# Side-chain replacements in a minibinder against a SnoaL-like protein

The target was a SnoaL-like domain-containing protein from Streptomycetaceae. Its site comprised an extended N-terminal segment, a neighbouring helical surface and an acidic loop from later in the chain.

Target sequence: MNRHDDTTIGLPGEVDLVTAAGVDHVRLVYDYLDAGDLDSCASLLHDGVVFELPGMPPVRGRTAVLRARLGHTPPRGRHEIDRVVAQNRCVVAAGRCVDPDAGGRELHFVDFFSITDDGMVRACTRYYHVAP

Starting sequence of the 93-residue minibinder: SNNERFKFKVRYYFDEDARPAEVRIKPVGEKDWEPIKVKNFDDALAKLKAYIEDYVRKNADPDSSEEEIEDIIRAILIQIMTKFKKLRFEAMQ

Structure prediction before any mutation:
Amino acid sequence: MNRHDDTTIGLPGEVDLVTAAGVDHVRLVYDYLDAGDLDSCASLLHDGVVFELPGMPPVRGRTAVLRARLGHTPPRGRHEIDRVVAQNRCVVAAGRCVDPDAGGRELHFVDFFSITDDGMVRACTRYYHVAP
Amino acid sequence: SNNERFKFKVRYYFDEDARPAEVRIKPVGEKDWEPIKVKNFDDALAKLKAYIEDYVRKNADPDSSEEEIEDIIRAILIQIMTKFKKLRFEAMQ
């Protein structure tokens, strides 16, 4: 299946393109995780990406980070993002993750992302409202 | 100014499994598309960076700083790659 779209790309004047790309990339991280497309998800992460979970040592590198994210978000679980705010290459996403193994109970989270100059996810720190 | 000179039309192509396959690109106002075949997003980034860098360095004001040139290249690449990744997800739906 071939798909194409015509877009016009130029240099916007006053927009912080890096932070805006970061927001788009953060939303795609959740979309690709939910779809189980780990290769596409990896394309959004810096090689040296760092992921921090409560009570755990930092996890480093694309492969290790994706494995850690799968361990906290079951492959069938979905992220429901309620709010995203961003400034100065920091992206904060607040949402819910449904865990089918816990009877459909929702885990409320906040993720703090930092974004590289290329718009890639450099780091993520996960916070939970109620410990899972 | 450089902001008004670097506009491109871009087309994005996927294979039958919705994987990145090709990007066609041309500066606005030119008739011919440059086809760039790609294997994945990393390959796409590398090949598009080479194309955009060559074009920008040939067409930027002669007194442009290296920092200004790199900022232009980065801004164009970010927009193309972000759109390509968004369209990839849509193609999977």
């Amino acid at each position: 299946m071939n798909r194409h779209d015509d877009t016009t790309i130029g240099l916007p004047g006053e927009v912080d393109l890096v932070t805006a790309a970061g927001v788009d990339h953060v939303r795609l991280v959740y979309d690709y995780l939910d779809a189980g497309d780990l290769d596409s998800c990896a394309s959004l992460l810096h090689d040296g990406v760092v992921f921090e979970l409560p009570g755990m040592p930092p996890v480093r590198g694309r492969t290790a980070v994706l494995r850690a994210r799968l361990g906290h978000t079951p492959p069938r679980g979905r992220h429901e993002i309620d709010r995203v705010v961003a400034q100065n290459r920091c992206v904060v996403a607040a949402g819910r993750c449904v865990d089918p193994d816990a009877g459909g109970r929702e885990l409320h989270f906040v993720d703090f992302f930092s974004i590289t100059d290329d718009g890639m996810v450099r780091a993520c720190t996960r916070y939970y409202h109620v410990a899972p | 100014s450089n902001n008004e000179r670097f506009k491109f039309k871009v087309r994005y192509y996927f294979d039958e499994d919705a994987r990145p396959a090709e990007v066609r690109i041309k500066p606005v106002g030119e008739k011919d598309w440059e086809p760039i075949k790609v294997k994945n997003f990393d390959d796409a980034l590398a090949k598009l960076k080479a194309y955009i860098e060559d074009y920008v360095r040939k067409n930027a004001d002669p007194d442009s700083s290296e920092e200004e040139i790199e900022d232009i290249i980065r801004a164009i690449l970010i927009q193309i790659m972000t759109k390509f990744k968004k369209l990839r997800f849509e193609a999977m739906q």

All structures and outcomes described here came from computation, and none was measured in an experiment.

At the start, the binder's first strand paired through its backbone with target H4, T7 and I9. Its second helix lay across the target's helical surface, and its first helix reached target S43. Each design was made from, and compared with, the best one so far, called the working design. Replacements always refer to binder residues.

## Design 1: M92K

M92K, near the end of the second helix, was predicted to impair binding. Methionine had rested against target Y32 and D37, whereas the lysine design could not be placed reliably. Although lysine might seem a natural partner for aspartate, an uncharged side chain beside the tyrosine ring may have mattered more.

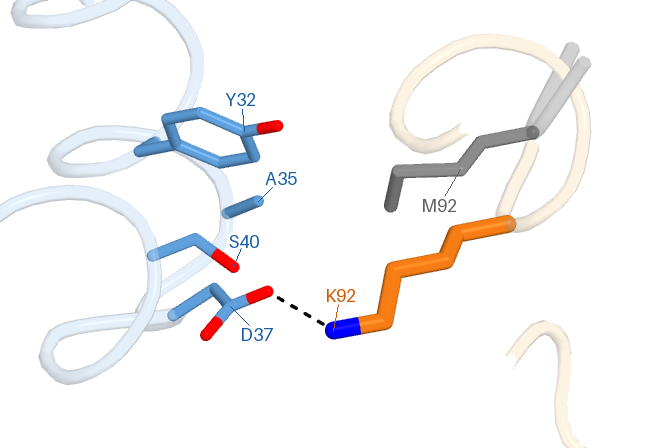
M92K beside target Y32, A35, D37 and S40, with the old side chain in gray, the new one in orange and target residues in blue. Each close-up shows one of several predicted models, with close polar atoms joined by dashes; the description keeps to bonds found in a majority of the models.

## Design 2: I78Y

The predicted effect of I78Y, in the second helix, was strongly negative. Isoleucine had sat against target D118 in the acidic loop, and with tyrosine no dependable arrangement of the complex emerged. The larger, rigid ring may not have fitted there.

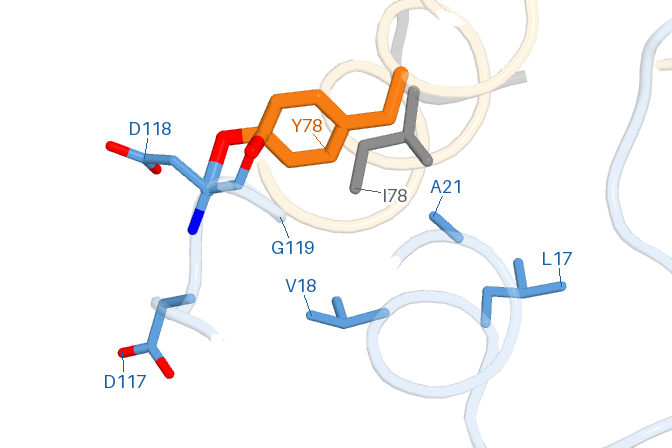
I78Y with target L17, V18, A21, D117 and D118.

## Design 3: V10L

The design carrying V10L, in the first strand, underperformed in silico. Valine had shared a backbone hydrogen bond with target T7, while leucine left the binder's position uncertain. Both can make that bond, but β-branched valine favors an extended backbone and perhaps supported the pairing better.

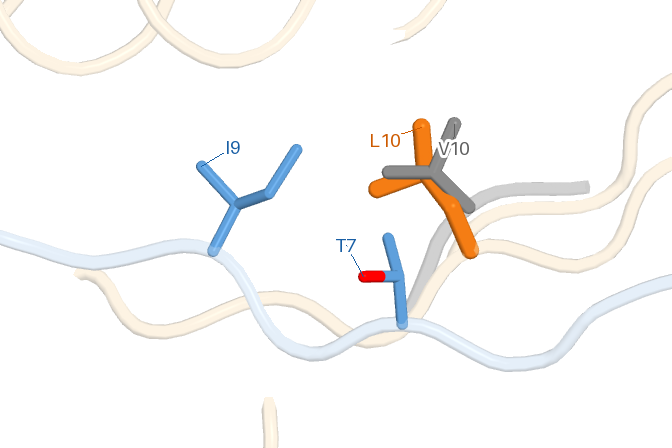
V10L opposite target T7 and I9.

## Design 4: F14N, E16F and F89M

With F14N, E16F and F89M together, the design was predicted to bind worse. On the first strand, N14 kept the contact with target R3 and added a backbone hydrogen bond to it. Loop position 16 lost a marginal contact with target M1.

In the second helix, M89 still covered target L28, D31 and Y32 but lacked the backbone hydrogen bond to Y32. Hydrogen bonds from binder K9 and Y12 to target T8 and T7 also disappeared. No single replacement could be blamed.

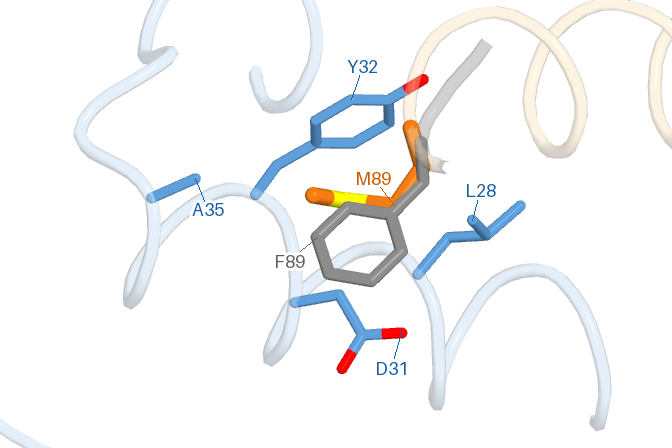
F89M against target L28, D31, Y32 and A35.

## Design 5: K86H

K86H, in the second helix, was predicted to impair binding severely. Lysine had formed a salt bridge with target D24 and lain against target L28. The histidine design gave no trustworthy complex, plausibly because a shorter, mostly neutral side chain could not sustain the charge pair.

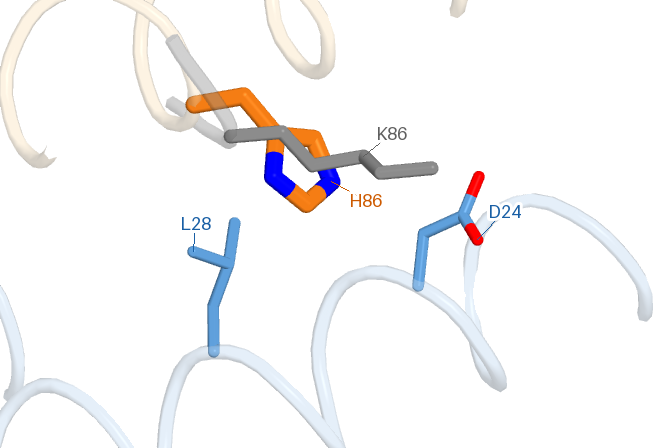
K86H near target D24 and L28.

## Design 6: L45R

L45R, in the first helix, was predicted to improve binding. Leucine had made no lasting contact with the target, whereas arginine formed a salt bridge with target D118. Binder R74 gave up its own bridge to that aspartate, and binder Y13 gained contact with target N2. The acidic loop had thus changed partners, perhaps to a better-placed one. This became the working design.

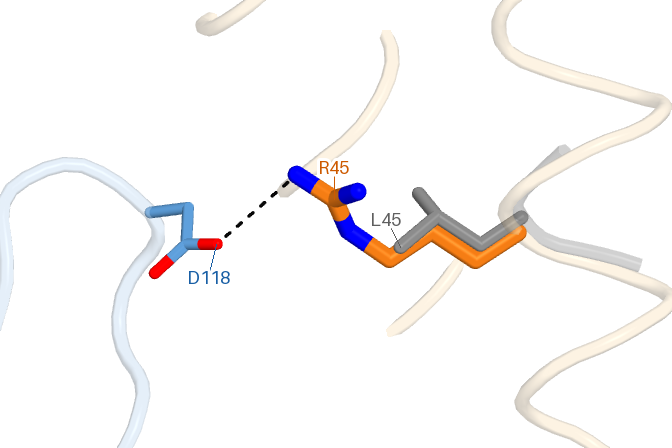
L45R and target D118.

## Design 7: F41T

Making the replacement F41T in the first helix had a large negative predicted effect. Phenylalanine had leaned on target S43, but threonine did not consistently reach the target. Binder N3 and Y12 also lost their contacts with target L11 and T7. The ring probably supplied the bulk needed to seat this helix.

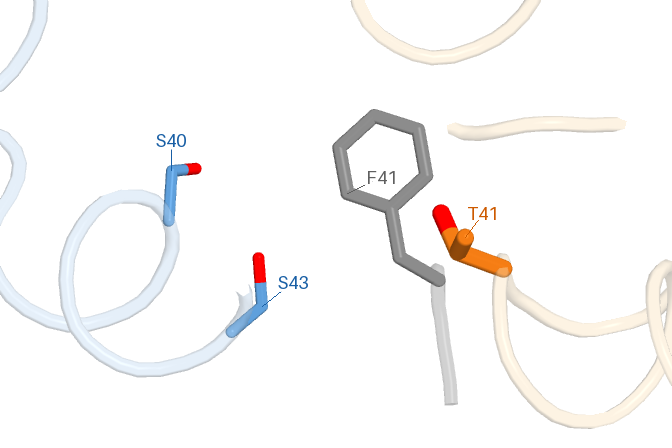
F41T near target S40 and S43.

## Design 8: K86M

The K86M design underperformed the working design in silico. Methionine still lay against target D24 but could not form lysine's salt bridge. Together with the histidine result, this suggested that position 86 needed charge as well as length.

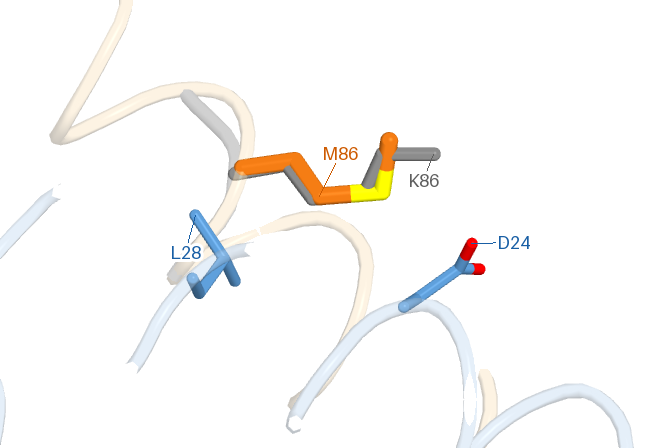
K86M beside target D24 and L28.

## Design 9: R45Y, K85R and L87F

Combining R45Y, K85R and L87F gave a design predicted to bind far worse. Beforehand, R45 had bridged to target D118, K85 had engaged target Y32, S43 and L44, and L87 had touched target H4. Afterwards the binder had no well-defined placement. Removing the charge at position 45 may have contributed, but the three effects could not be separated.

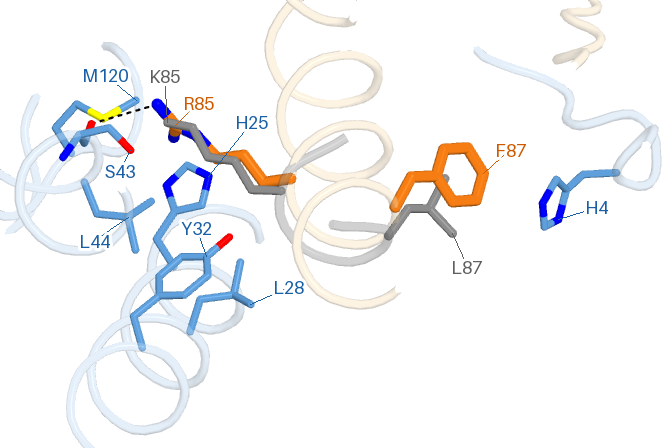
K85R and L87F with target residues including H4, Y32, S43 and L44.

## Design 10: E90L

E90L, late in the second helix, left predicted binding essentially unchanged. Although glutamate had paired with target R3 at the start, it had no regular partner in the working design, and leucine found none either. The replacement was not kept.

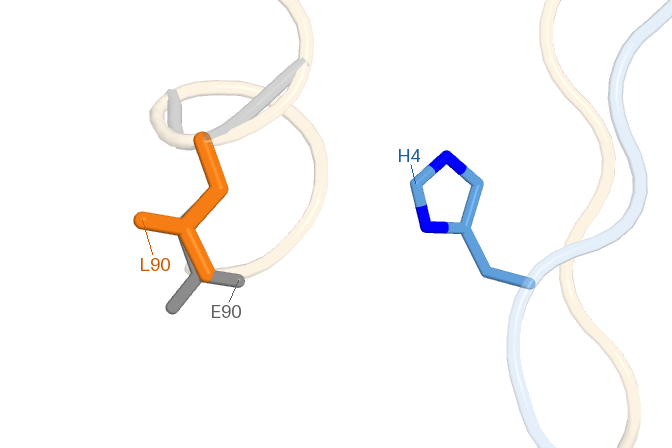
E90L with target H4.

## Design 11: R11E, I72L and K83S

The joint predicted effect of R11E, I72L and K83S was neutral. On the first strand, arginine had formed a salt bridge with target D6 while lying near the like charge of target R3. Glutamate instead hydrogen-bonded to target H4 and touched target D5. In the second helix, L72 preserved the contact with target L11, while the short S83 only grazed target T7 and I9. Gains and losses may have cancelled, and the working design stood.

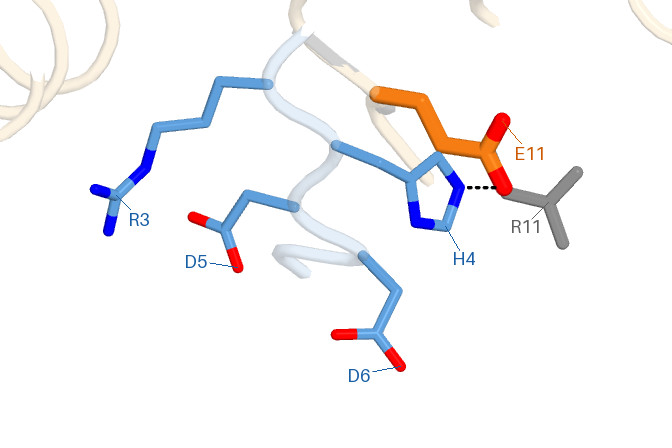
R11E alongside target R3, H4, D5 and D6.

## Design 12: N3L

With N3L in its N-terminal loop, the binder performed about equally in silico. Asparagine and leucine both lay against target L11, so the more hydrophobic pairing brought no evident benefit and was not retained. Binder Y12 and Y13 lost contacts with target T7 and N2 at no apparent cost.

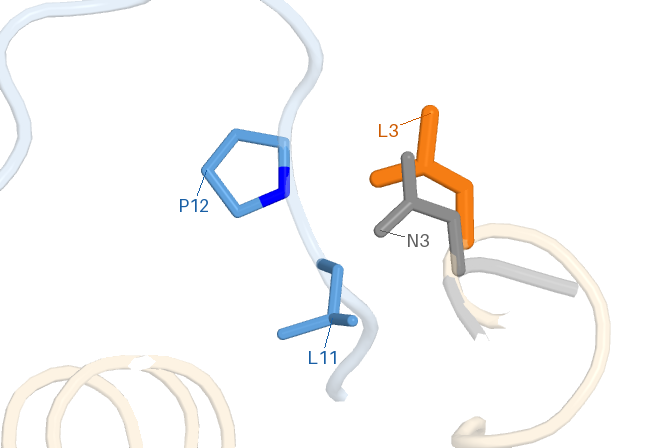
N3L next to target L11 and P12.

## Design 13: K85R, K86R and L87Y

The adjacent replacements K85R, K86R and L87Y were predicted to impair binding. R85 kept lysine's hydrogen bonds but fitted less closely against target S43. R86 left target D24 for a salt bridge with target D31 and contact with L28. Y87 added a hydrogen bond to target T7, as binder Y12 lost its own. Abandoning target D24 was a plausible cause, consistent with the other replacements at position 86, though it was not isolated here.

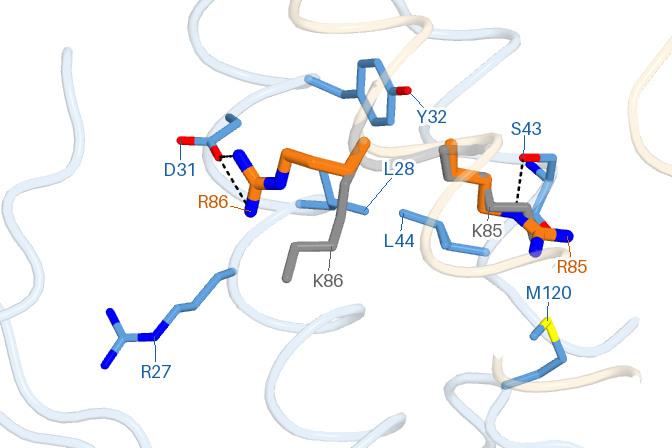
K85R and K86R with target residues including L28, D31, Y32, S43 and L44.

## Design 14: Y13E

Y13E, in the first strand, made little difference to predicted binding. Tyrosine had lain along target M1, N2 and R3, whereas glutamate held no persistent contact. Binder Y12 also lost its hydrogen bonds to target H4 and T7. This end of the strand pairing therefore seemed to contribute little, and the working design kept its tyrosine.

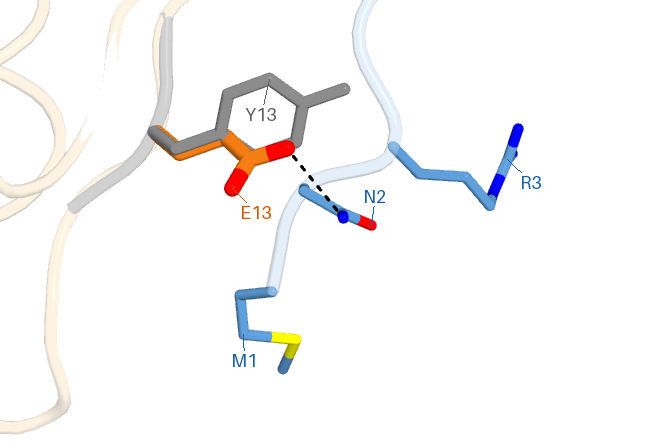
Y13E near target M1, N2 and R3.

## Design 15: R11H, F41T and A75Y

A design bearing R11H, F41T and A75Y was predicted to bind worse. H11 touched target D6 without arginine's salt bridge, T41 again lost contact with target S43, and binder D42 lost its bridge to target R62. In the second helix, Y75 settled against target L11, L17 and V18, a patch alanine had scarcely reached. F41T was the likeliest liability, given its effect alone.

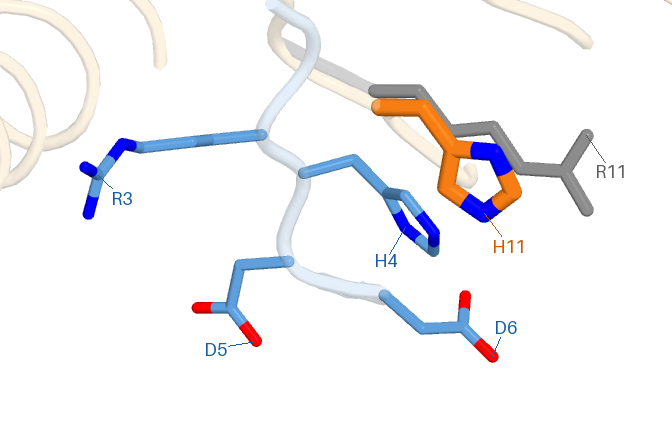
R11H alongside target R3, H4, D5 and D6.

## Design 16: R88H

The predicted effect of R88H, in the second helix, was strongly positive. Arginine had lain against target Y32 and formed a salt bridge with target D37. Histidine gave up the bridge but stayed against the tyrosine and hydrogen-bonded to it. Binder F41 also gained contact with target S40, and binder K85 a further hydrogen bond to target S43. The compact polar ring may have let both helices seat better. R88H joined L45R in the working design.

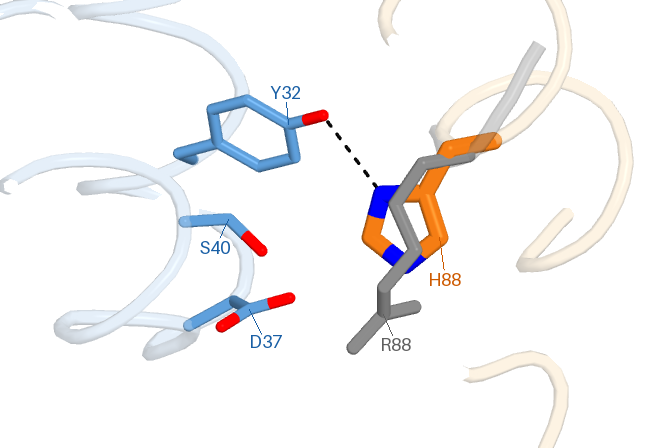
R88H with target Y32, D37 and S40.

## Design 17: R11H, Y12R and F41S

The combination of R11H, Y12R and F41S underperformed by a wide margin in silico. R11 had brushed target H4 and D5, Y12 had rested on target T7, and F41 on target S40. None of the new residues held a contact, and the salt bridges from binder D42 and R45 to target R62 and D118 disappeared. The result again fitted a need for bulk at position 41, although the strand replacements may have shared responsibility.

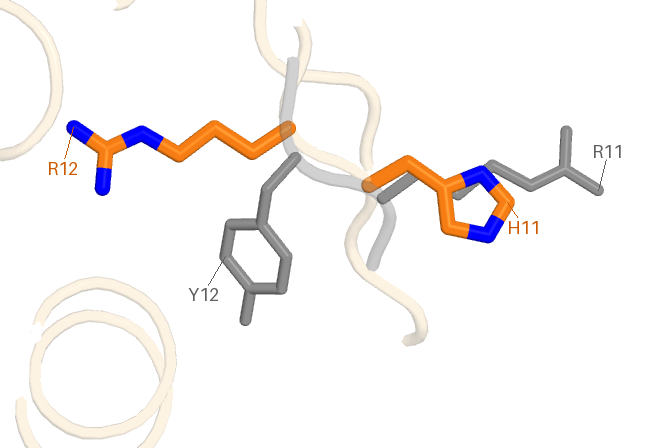
Y12R and R11H, with the earlier binder superimposed on the new pose and no target residues drawn.

## Design 18: W33F, I80V and K85F

With W33F, I80V and K85F, the binder outperformed the working design in silico. Loop position 33, previously without a regular partner, just grazed target D6, and V80 kept isoleucine's contact with target I9. F85 lost lysine's hydrogen bonds to target S43 but nestled among target Y32, S43 and L44, retaining the backbone hydrogen bond to Y32.

Nearby, binder D42 gained a hydrogen bond to target S43, and binder R45 traded its bridge with target D118 for a bond to that serine's backbone. An aromatic ring at position 85 plausibly suited its partly hydrophobic surroundings, but no replacement was tested alone. All three entered the working design.

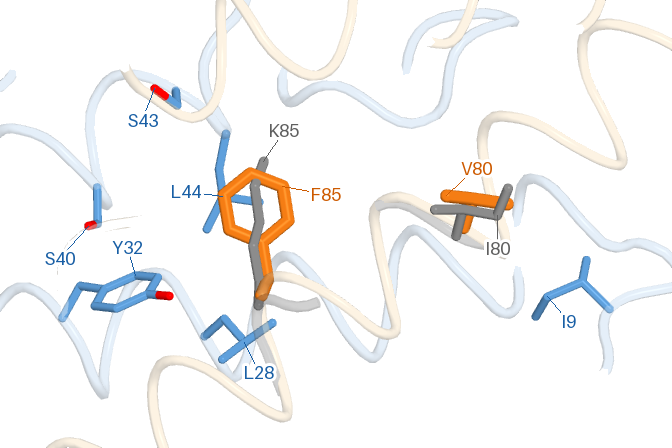
K85F and I80V with target I9, L28, Y32, S40, S43 and L44.

## Design 19: A75L

The A75L design was predicted to bind about as well as the working design. Leucine made fuller contact with target L11 and L17 than alanine had. However, binder F6 lost contact with target L11, and binder I76 with target I9 and G10. The added bulk seemed merely to redistribute the packing, and it was not kept.

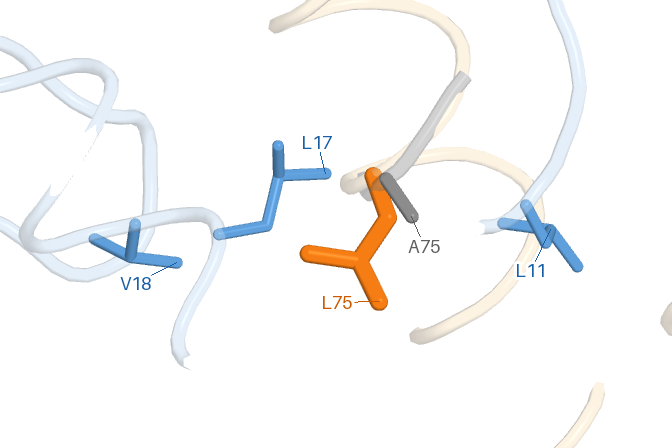
A75L against target L11, L17 and V18.

## The resulting design and what the target favored

Design 18 was the best overall. It carried W33F, L45R, I80V, K85F and R88H, and was predicted to bind far better than the start.

Final sequence: SNNERFKFKVRYYFDEDARPAEVRIKPVGEKDFEPIKVKNFDDARAKLKAYIEDYVRKNADPDSSEEEIEDIIRAILIQVMTKFFKLHFEAMQ

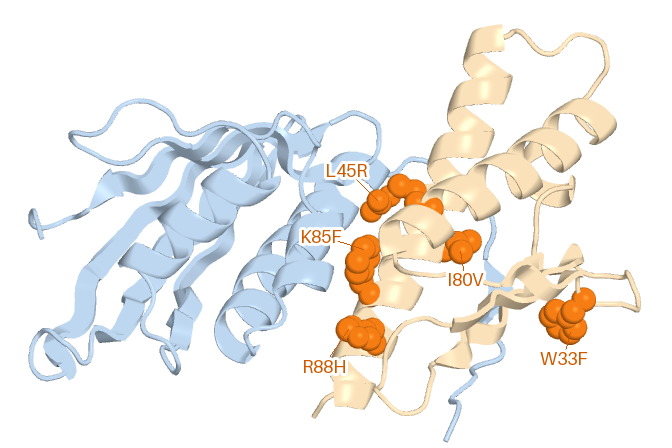
The whole final complex, with the target in pale blue, the binder in pale orange and side chains that differ from the start as orange spheres.

The predictions favored a binder strand paired with target T7 and I9 through positions 10 and 8, with valine preferred to leucine at 10. Binder F6, I72, I76, Q79 and V80 surrounded target I9 and L11, and extra bulk at position 75 added no clear benefit.

Along the second helix, they favored isoleucine over tyrosine at 78 and a lysine at 86 that could pair with target D24. Around target Y32, they favored largely uncharged side chains: histidine at 88, methionine at 92 and, on evidence from combined replacements only, phenylalanine at 85 and 89. In the first helix, the preferences were a bulky ring at 41, against target S40 and S43, and arginine at 45, whose polar partner varied between designs.

Positions 3, 13 and 90 tolerated the replacements tried. For predicted binding, the changes to avoid were shrinking position 41, enlarging 78, placing lysine at 92 and breaking the charge pair between binder K86 and target D24.